# Minibinder design against a Leptolyngbya porin family protein

The starting design was a helical minibinder of 71 residues that laid its first and third helices across the strands of a porin family protein from unclassified Leptolyngbya. All structures and binding outcomes here were computed predictions, and none was measured experimentally.

Target sequence: MAGQAAFAQPEEEDEPKQERGYIGIGGNVGFSGDESALGDGGFAIVSRTRIFDYLSLRNSTVFGDETASLFALTGEVPLTNSGGDITAIPFVGGGVWLHGELDPLLSVGVDVPLNDFTVTTRINVGFDNENTDAGLLIGIGYNFSLF

Starting binder: NELYYFFLIFHHIFRYYQAEIIKANAPEEKKEEKEELIEEYKKLLKEFIKDPKNKELEKKLYKLFIKILFN

This is the structural model for those sequences.
């Protein structure tokens, strides 16, 4: 596995370096609302792009009769084991969702890095004037370090 | 209303950026095919920016992005 530098010195920007983010796919199961695929459910594209050490842009699109695209700025806290490996990255944040109009979004969840992939579990809550769409998104993304 | 379309265009520009990341991290034998798909995506994106209310163009962009992701 490239970047397997378990015996490397503390890090600069070499290997076990952290990923800049991930891009992948997933599925969403809606549990509230029916105005869009966020509340109904559907196939999803998931991504994360780290902006700063504890701040990432988490983006997803859930496809359906009314497709929804979600942008959340998420604060995150990487949890490490005694060897310094990141085992989980809980996050919470908010932003906007696009569902034919632009409205506020809240997002909370956990990313679990697994070598070249990250498994993400997210609860997204999209608001509009009359309704609240909410869903559980589970996905897997391929990690990237450049860009 | 106009703010929505601004964010919608930004969203698809962001997807173009992600497509380039996918290509850069793909196996060498797949990079040429992904490059061809990305060039097509870029052409459609330029048309979408001129006509962001065109839902058929948006569907094409999404289908092409998914193809880039899986191929």
């Amino acid at each position: 596995m490239a970047g397997q530098a378990a015996f490397a010195q503390p890090e600069e920007e070499d290997e076990p370096k952290q990923e800049r983010g991930y891009i992948g796919i997933g599925g969403n199961v809606g549990f509230s609302g029916d105005e869009s695929a966020l509340g109904d459910g559907g196939f999803a594209i998931v991504s994360r792009t780290r902006i700063f050490d504890y701040l990432s842009l988490r983006n997803s699109t859930v496809f359906g009769d009314e497709t929804a695209s979600l942008f959340a700025l998420t604060g995150e806290v990487p949890l490490t084991n005694s060897g310094g490996d990141i085992t989980a990255i809980p996050f919470v944040g908010g932003g906007v969702w696009l569902h034919g109009e632009l409205d506020p979004l809240l997002s909370v969840g956990v990313d679990v890095p697994l070598n070249d992939f990250t498994v993400t579990t997210r609860i997204n809550v999209g608001f509009d004037n009359e309704n609240t769409d909410a869903g559980l998104l589970i996905g897997i993304g391929y990690n990237f370090s450049l860009f | 209303n106009e703010l929505y379309y601004f964010f919608l265009i930004f969203h698809h520009i962001f997807r173009y950026y992600q497509a380039e990341i996918i290509k850069a991290n793909a196996p060498e034998e797949k990079k040429e095919e992904k490059e061809e798909l990305i060039e097509e995506y870029k052409k459609l994106l330029k048309e979408f920016i001129k006509d962001p209310k065109n839902k058929e163009l948006e569907k094409k962009l999404y289908k092409l992005f998914i193809k880039i992701l899986f191929n």

Helix 1 ran from target Leu98 and Leu102, past Phe71, to Ile23, Phe144 and Phe147. Midway along it, binder His11, Arg15 and Gln18 hydrogen-bonded to polar strand residues, while helix 3 lay against target Ile25, Phe43, Ile45 and Phe63. Each mutant was made from the current lead, the best binder design up to that point.

## Helix 1 and the strand face

F14T was predicted to bind worse than the starting design. Binder Phe14 had covered target Leu57, Asn59 and Phe71, whereas threonine only grazed Phe71, probably being too short to span the patch.

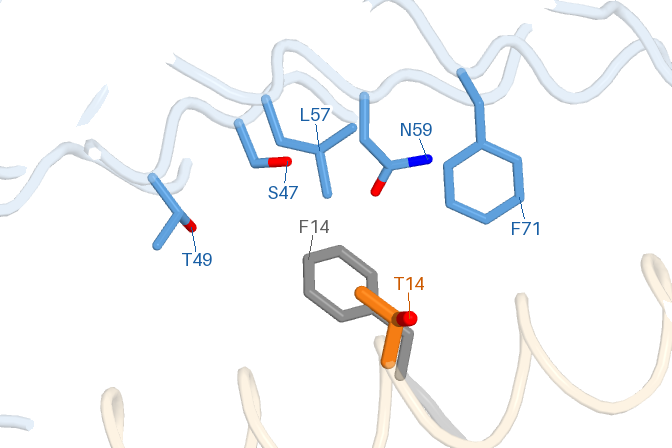
F14T near target Leu57, Asn59 and Phe71, with the old side chain gray, the new one orange and target residues blue. Only one of the repeated predictions is pictured each time, with dashes for its possible hydrogen bonds; the discussion ignores those that don't recur across predictions.

Y4F/L8I/Y17L was also a poorer predicted binder. Binder Phe4 kept the tyrosine's partners and added target Leu102, and position 8 stayed marginal. Position 17 lost its faint contact with target Phe147, and binder Ile66 left target Phe43. No single replacement could be blamed.

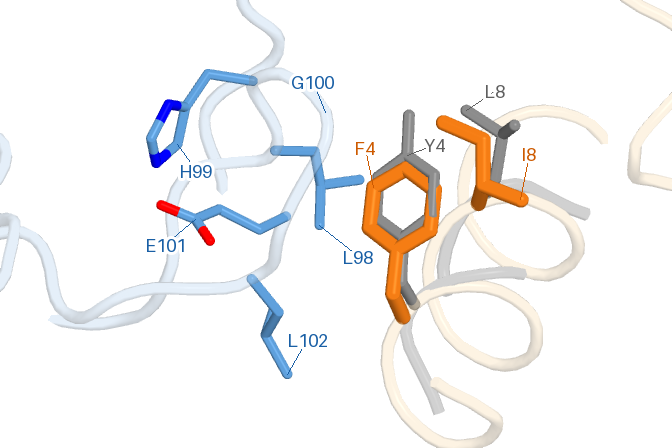
Y4F and L8I beside target residues Leu98 to Leu102.

E20L was predicted to be beneficial and became the current lead. Binder Glu20 had only brushed target Phe147, and leucine had no lasting partner, although binder His11 gained a hydrogen bond to target Asn59. The benefit may have been indirect, perhaps through leucine's preference for helices.

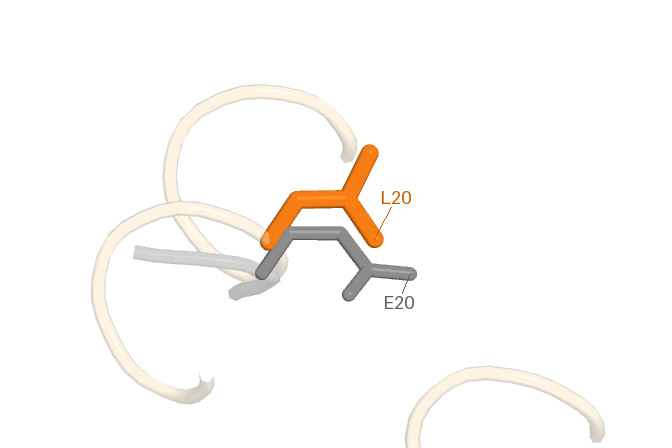
E20L, with no target residue near enough to draw.

F10D/R15Q/I22L was predicted to destabilize the complex greatly. Binder Asp10 lost the contact with target Phe71, and Gln15 lacked arginine's hydrogen bonds to target Asn59 and Thr61. Binder Leu22 still met target Ile23, so the other two replacements were the likelier causes.

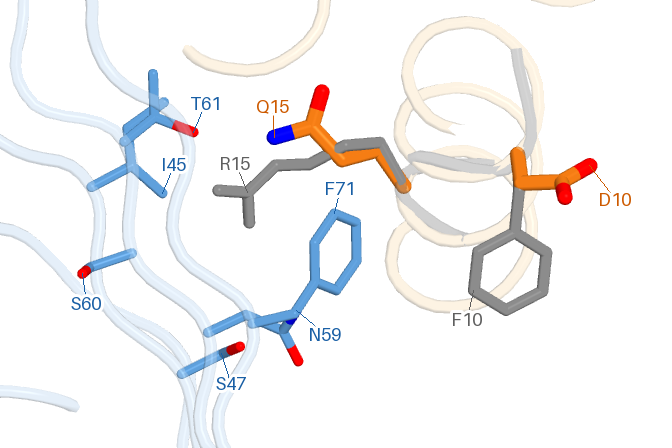
R15Q and F10D with target Ile45, Asn59, Thr61 and Phe71.

F14Y was predicted to bind worse. The binder adopted another pose, in which the ring left target Leu57, Asn59 and Phe71 for Ile23, Ile45, Ser47 and Thr61, hydrogen-bonding to the last. In this background, the added hydroxyl may have favored a competing arrangement.

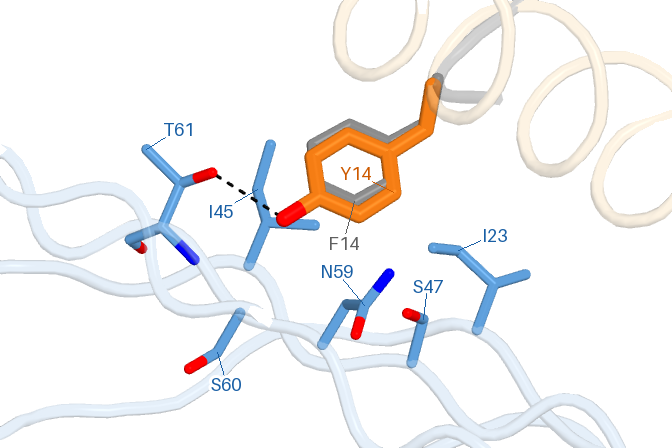
F14Y, with the old binder laid onto the new pose, near target Ile23, Ile45, Ser47 and Thr61.

## The ends of helix 1 and the adjoining helix 3

Y4L/N25D/I66V was a far poorer predicted binder. Binder Leu4 stayed against the target loop but lost the hydrogen bond that Tyr4 made to the backbone of target Gly100 in the current lead. Binder Asp25 only skimmed target Phe144, where a charge was probably unwelcome, and position 66 remained peripheral.

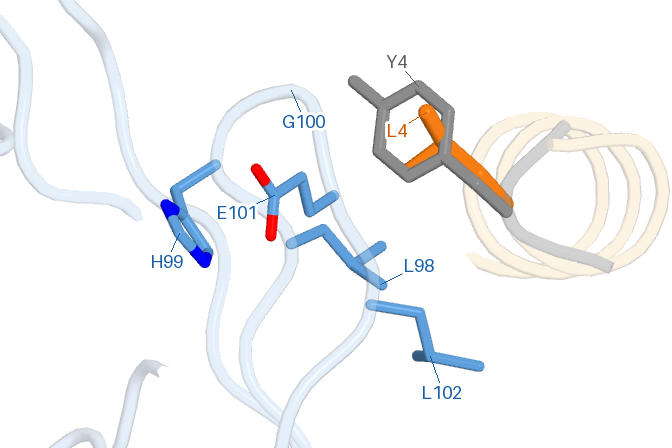
Y4L beside target Leu98, Gly100 and Glu101.

L3W/R15W/L69K was predicted to be deleterious. Binder Trp15 kept a hydrogen bond to target Asn59 but none to Thr61, Trp3 loosened from target Leu102, and Lys69 shifted toward target Ile25. Binder Tyr4 and His11 also lost hydrogen bonds, suggesting that the bulkier side chains disturbed the fit.

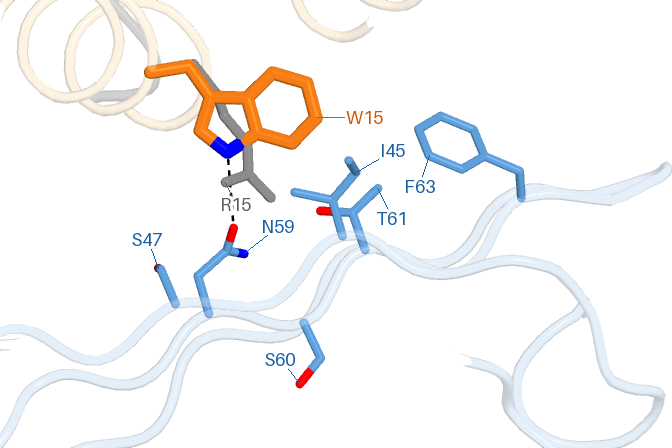
R15W among target Ile45, Asn59 and Thr61.

F14Y/N25M/Y62E was predicted to bind far better, and all three replacements joined E20L in the current lead. This time binder Tyr14 stayed on target Leu57, Asn59 and Phe71 and added a hydrogen bond to Thr49. Binder Met25 reached target Tyr142 as well as Phe144, rings well suited to a flexible nonpolar chain. Binder Glu62 kept only target Phe63, giving up Thr61 and a hydrogen bond to Ser69. Since F14Y alone had been unfavorable, the gain apparently depended on its companions.

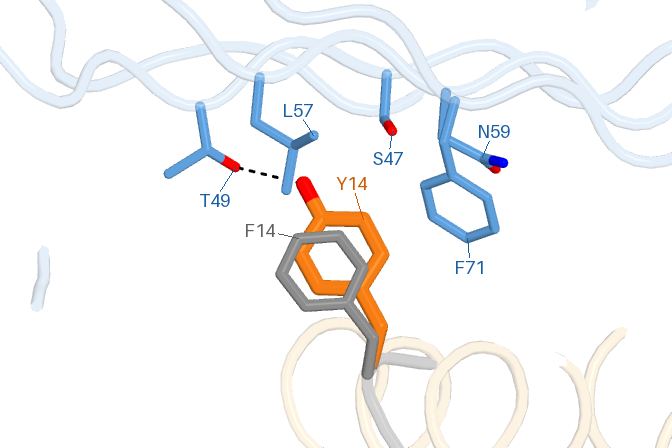
F14Y with target Thr49, Leu57, Asn59 and Phe71.

L20I was predicted to be strongly deleterious. The pose changed, although binder Leu20 had scarcely reached target Phe147 and isoleucine made no stable contact. The contacts did not explain this, but isoleucine's branching near the backbone may have suited the helix less well.

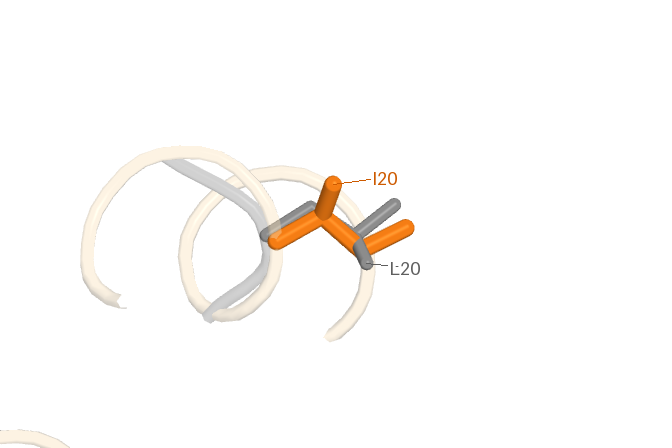
L20I, with the old binder laid onto the new pose and no target residue close enough to draw.

## The polar center and surrounding aromatics

H11N/Y14F/Q18L was predicted to bind much worse. These binder positions lost their hydrogen bonds to target Ser69, Thr49 and Ser47, respectively, though Asn11 formed one to target Asn59. Much of the packing survived, which suggested that the target's hydroxyl groups needed polar partners.

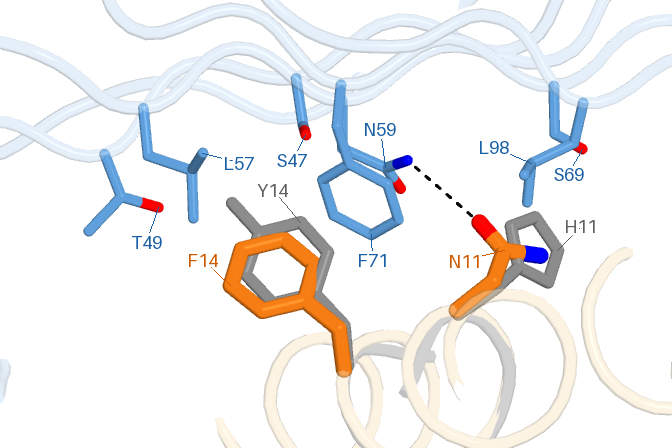
Y14F and H11N near target Thr49, Asn59, Ser69 and Phe71.

Y4R/Y17F/F65I was a much poorer predicted binder. Binder Tyr4, Tyr17 and Phe65 had rested against the target's Leu98 to Leu102 stretch, Phe147 and Ile45, respectively. The mutant could not be placed reliably, so there were no new contacts to interpret.

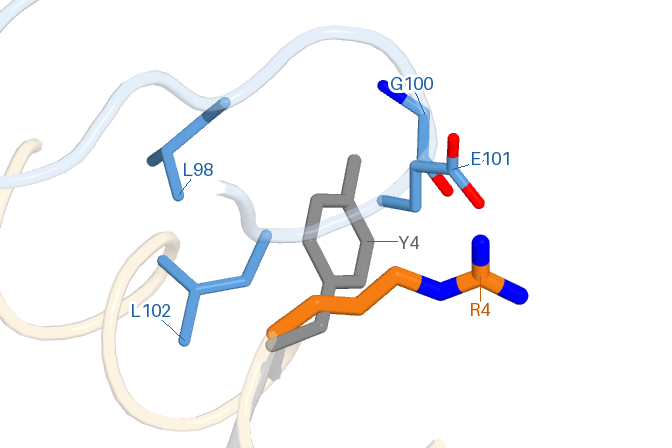
Y4R, with the mutant laid onto the earlier pose, beside target Leu98, Gly100, Glu101 and Leu102.

Y14K was predicted to destabilize the complex severely. Lysine hydrogen-bonded to target Asn59 but lost Thr49 and Leu57, while binder Arg15 lost its own bond to that asparagine. The neighboring positive side chains may have competed for it.

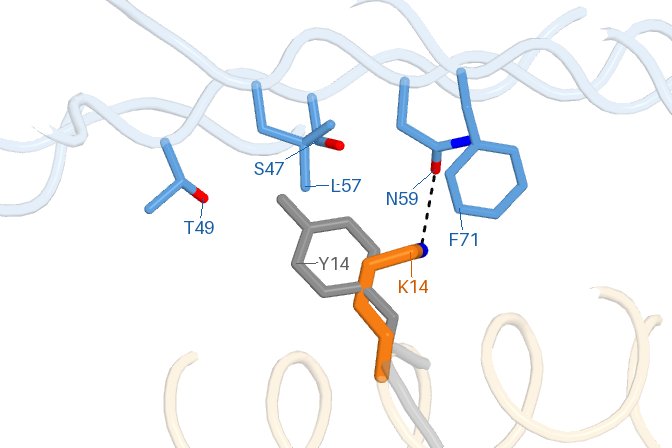
Y14K among target Thr49, Leu57, Asn59 and Phe71.

## Helix 3

F70Y was predicted to bind far worse. Binder Phe70 had touched target Ile25 and Phe43, and tyrosine retained only Phe43. A hydroxyl was probably costly on this nonpolar patch.

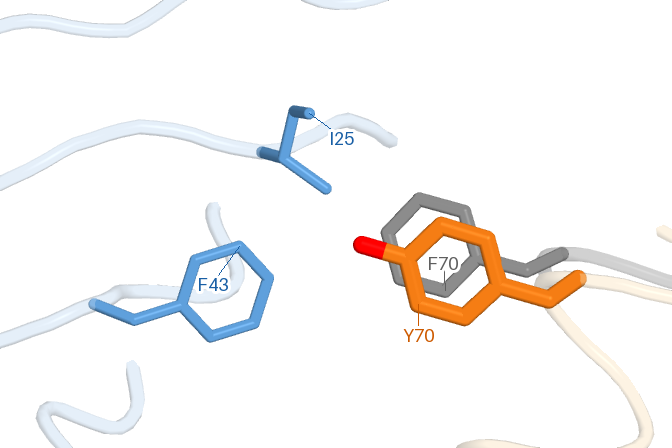
F70Y beside target Ile25 and Phe43.

The reversion E62Y was predicted to be highly deleterious. The binder changed pose, taking position 62 from target Phe63 to Thr49, Phe147 and a hydrogen bond with the Arg50 backbone. Both mutants that paired binder Tyr14 with Tyr62 had now moved, suggesting that Glu62 helped hold the original pose when Tyr14 was present.

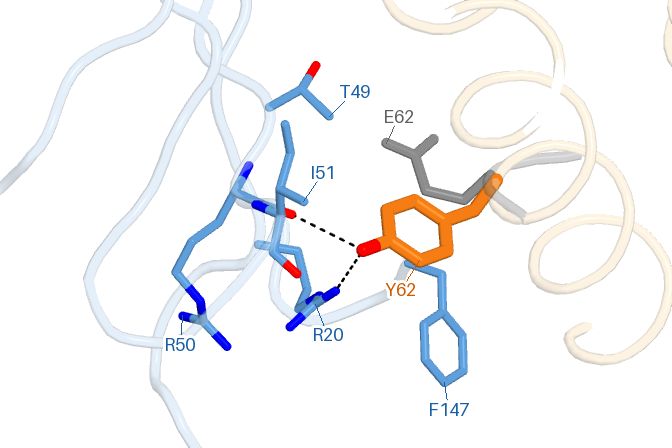
E62Y, with the old binder laid onto the new pose, near target Thr49, Arg50 and Phe147.

## Nonpolar contacts along both helices

F7L/H11V/Y14L was predicted to bind much worse, and no dependable pose emerged. Binder Phe7 had contacted target Val96, Leu98 and Leu102, while His11 and Tyr14 had hydrogen-bonded to target Ser69 and Thr49. Aliphatic side chains cannot make such bonds, which plausibly contributed.

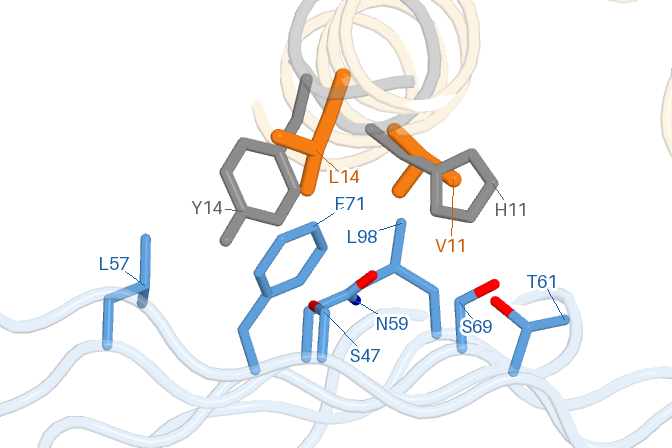
Y14L and H11V with target Leu57, Asn59, Ser69 and Phe71.

F7A/I21V/I38V was predicted to stabilize the complex and became the current lead. Binder Ala7 lost target Val96 but kept Leu98 and Leu102. Binder Val21 retained target Ile23, Phe144 and Phe147, and position 38, on helix 2, remained off the interface. Binder Leu8 and Tyr17 gained contacts with target Leu98 and Thr49, respectively, so the smaller side chains may together have let helix 1 settle better.

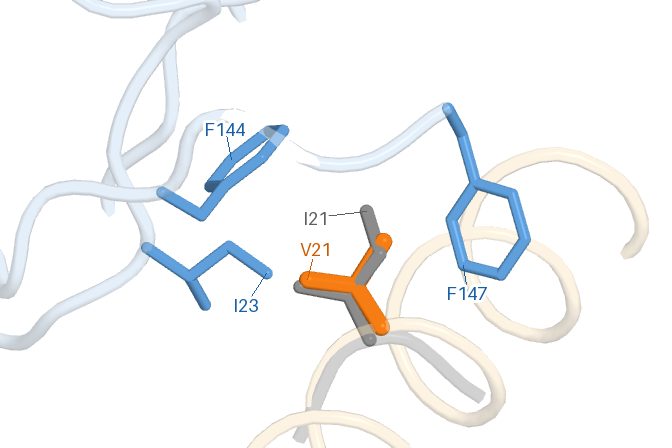
I21V against target Ile23, Phe144 and Phe147.

F65V was predicted to be neutral and was not kept. Valine lost the ring's contact with target Ile45, but binder Phe70 moved from target Phe43 onto Gly24 and Ile45, possibly compensating.

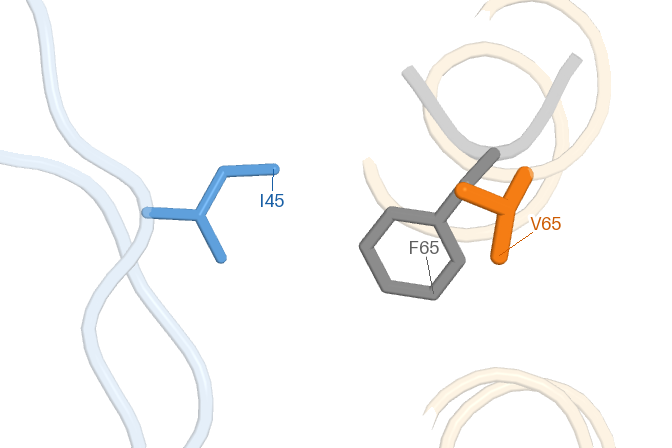
F65V beside target Ile45.

F10M/Y14M/I22L was a poorer predicted binder. Binder Met10 hardly reached target Phe71, Met14 kept most of tyrosine's partners but lost target Thr49, and Leu22 stayed on target Ile23. New hydrogen bonds from binder His11 and Gln18 to target Asn59 apparently did not make up for the missing rings and hydroxyl.

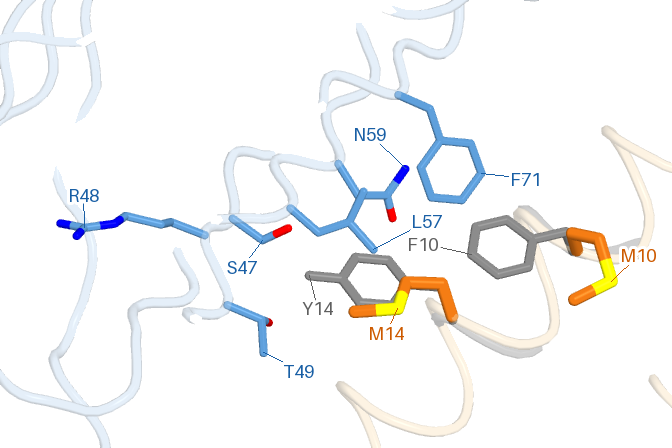
Y14M and F10M near target Thr49, Leu57, Asn59 and Phe71.

## The whole interface

The best design carried F7A/F14Y/E20L/I21V/N25M/I38V/Y62E and was predicted, with a confidently modelled interface, to bind far better than the start.

Final binder: NELYYFALIFHHIYRYYQALVIKAMAPEEKKEEKEELVEEYKKLLKEFIKDPKNKELEKKLEKLFIKILFN

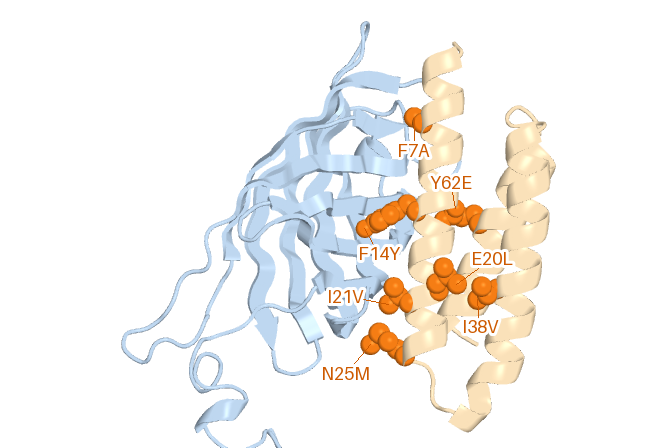
The final complex, with the target pale blue, the binder pale orange and side chains that differ from the start as orange spheres.

The predictions favored a first helix with hydrogen-bonding side chains at its center: binder His11 for target Ser69, Tyr14 for target Thr49, Arg15 for target Asn59 and Thr61, and Gln18 for target Ser47. Tyr14 was favored only alongside Glu62 on helix 3.

Around that center, they favored rings at binder Tyr4, Phe10 and Phe70, facing the target's Gly100 loop, Phe71 and the Ile25 and Phe43 patch, respectively. Nonpolar binder Val21 and Met25 suited the aromatic cluster around target Phe144. Binder positions 7 and 65 tolerated smaller side chains, and position 20 preferred leucine despite minimal contact. Many of these preferences came from combined replacements and were not isolated.

The clearest things to avoid for predicted binding were threonine or lysine at binder position 14, isoleucine at 20, tyrosine at 70, and tyrosines at both 14 and 62. Combinations that stripped away the central hydrogen bonds or placed aspartate against the target's aromatic rings were also disfavored.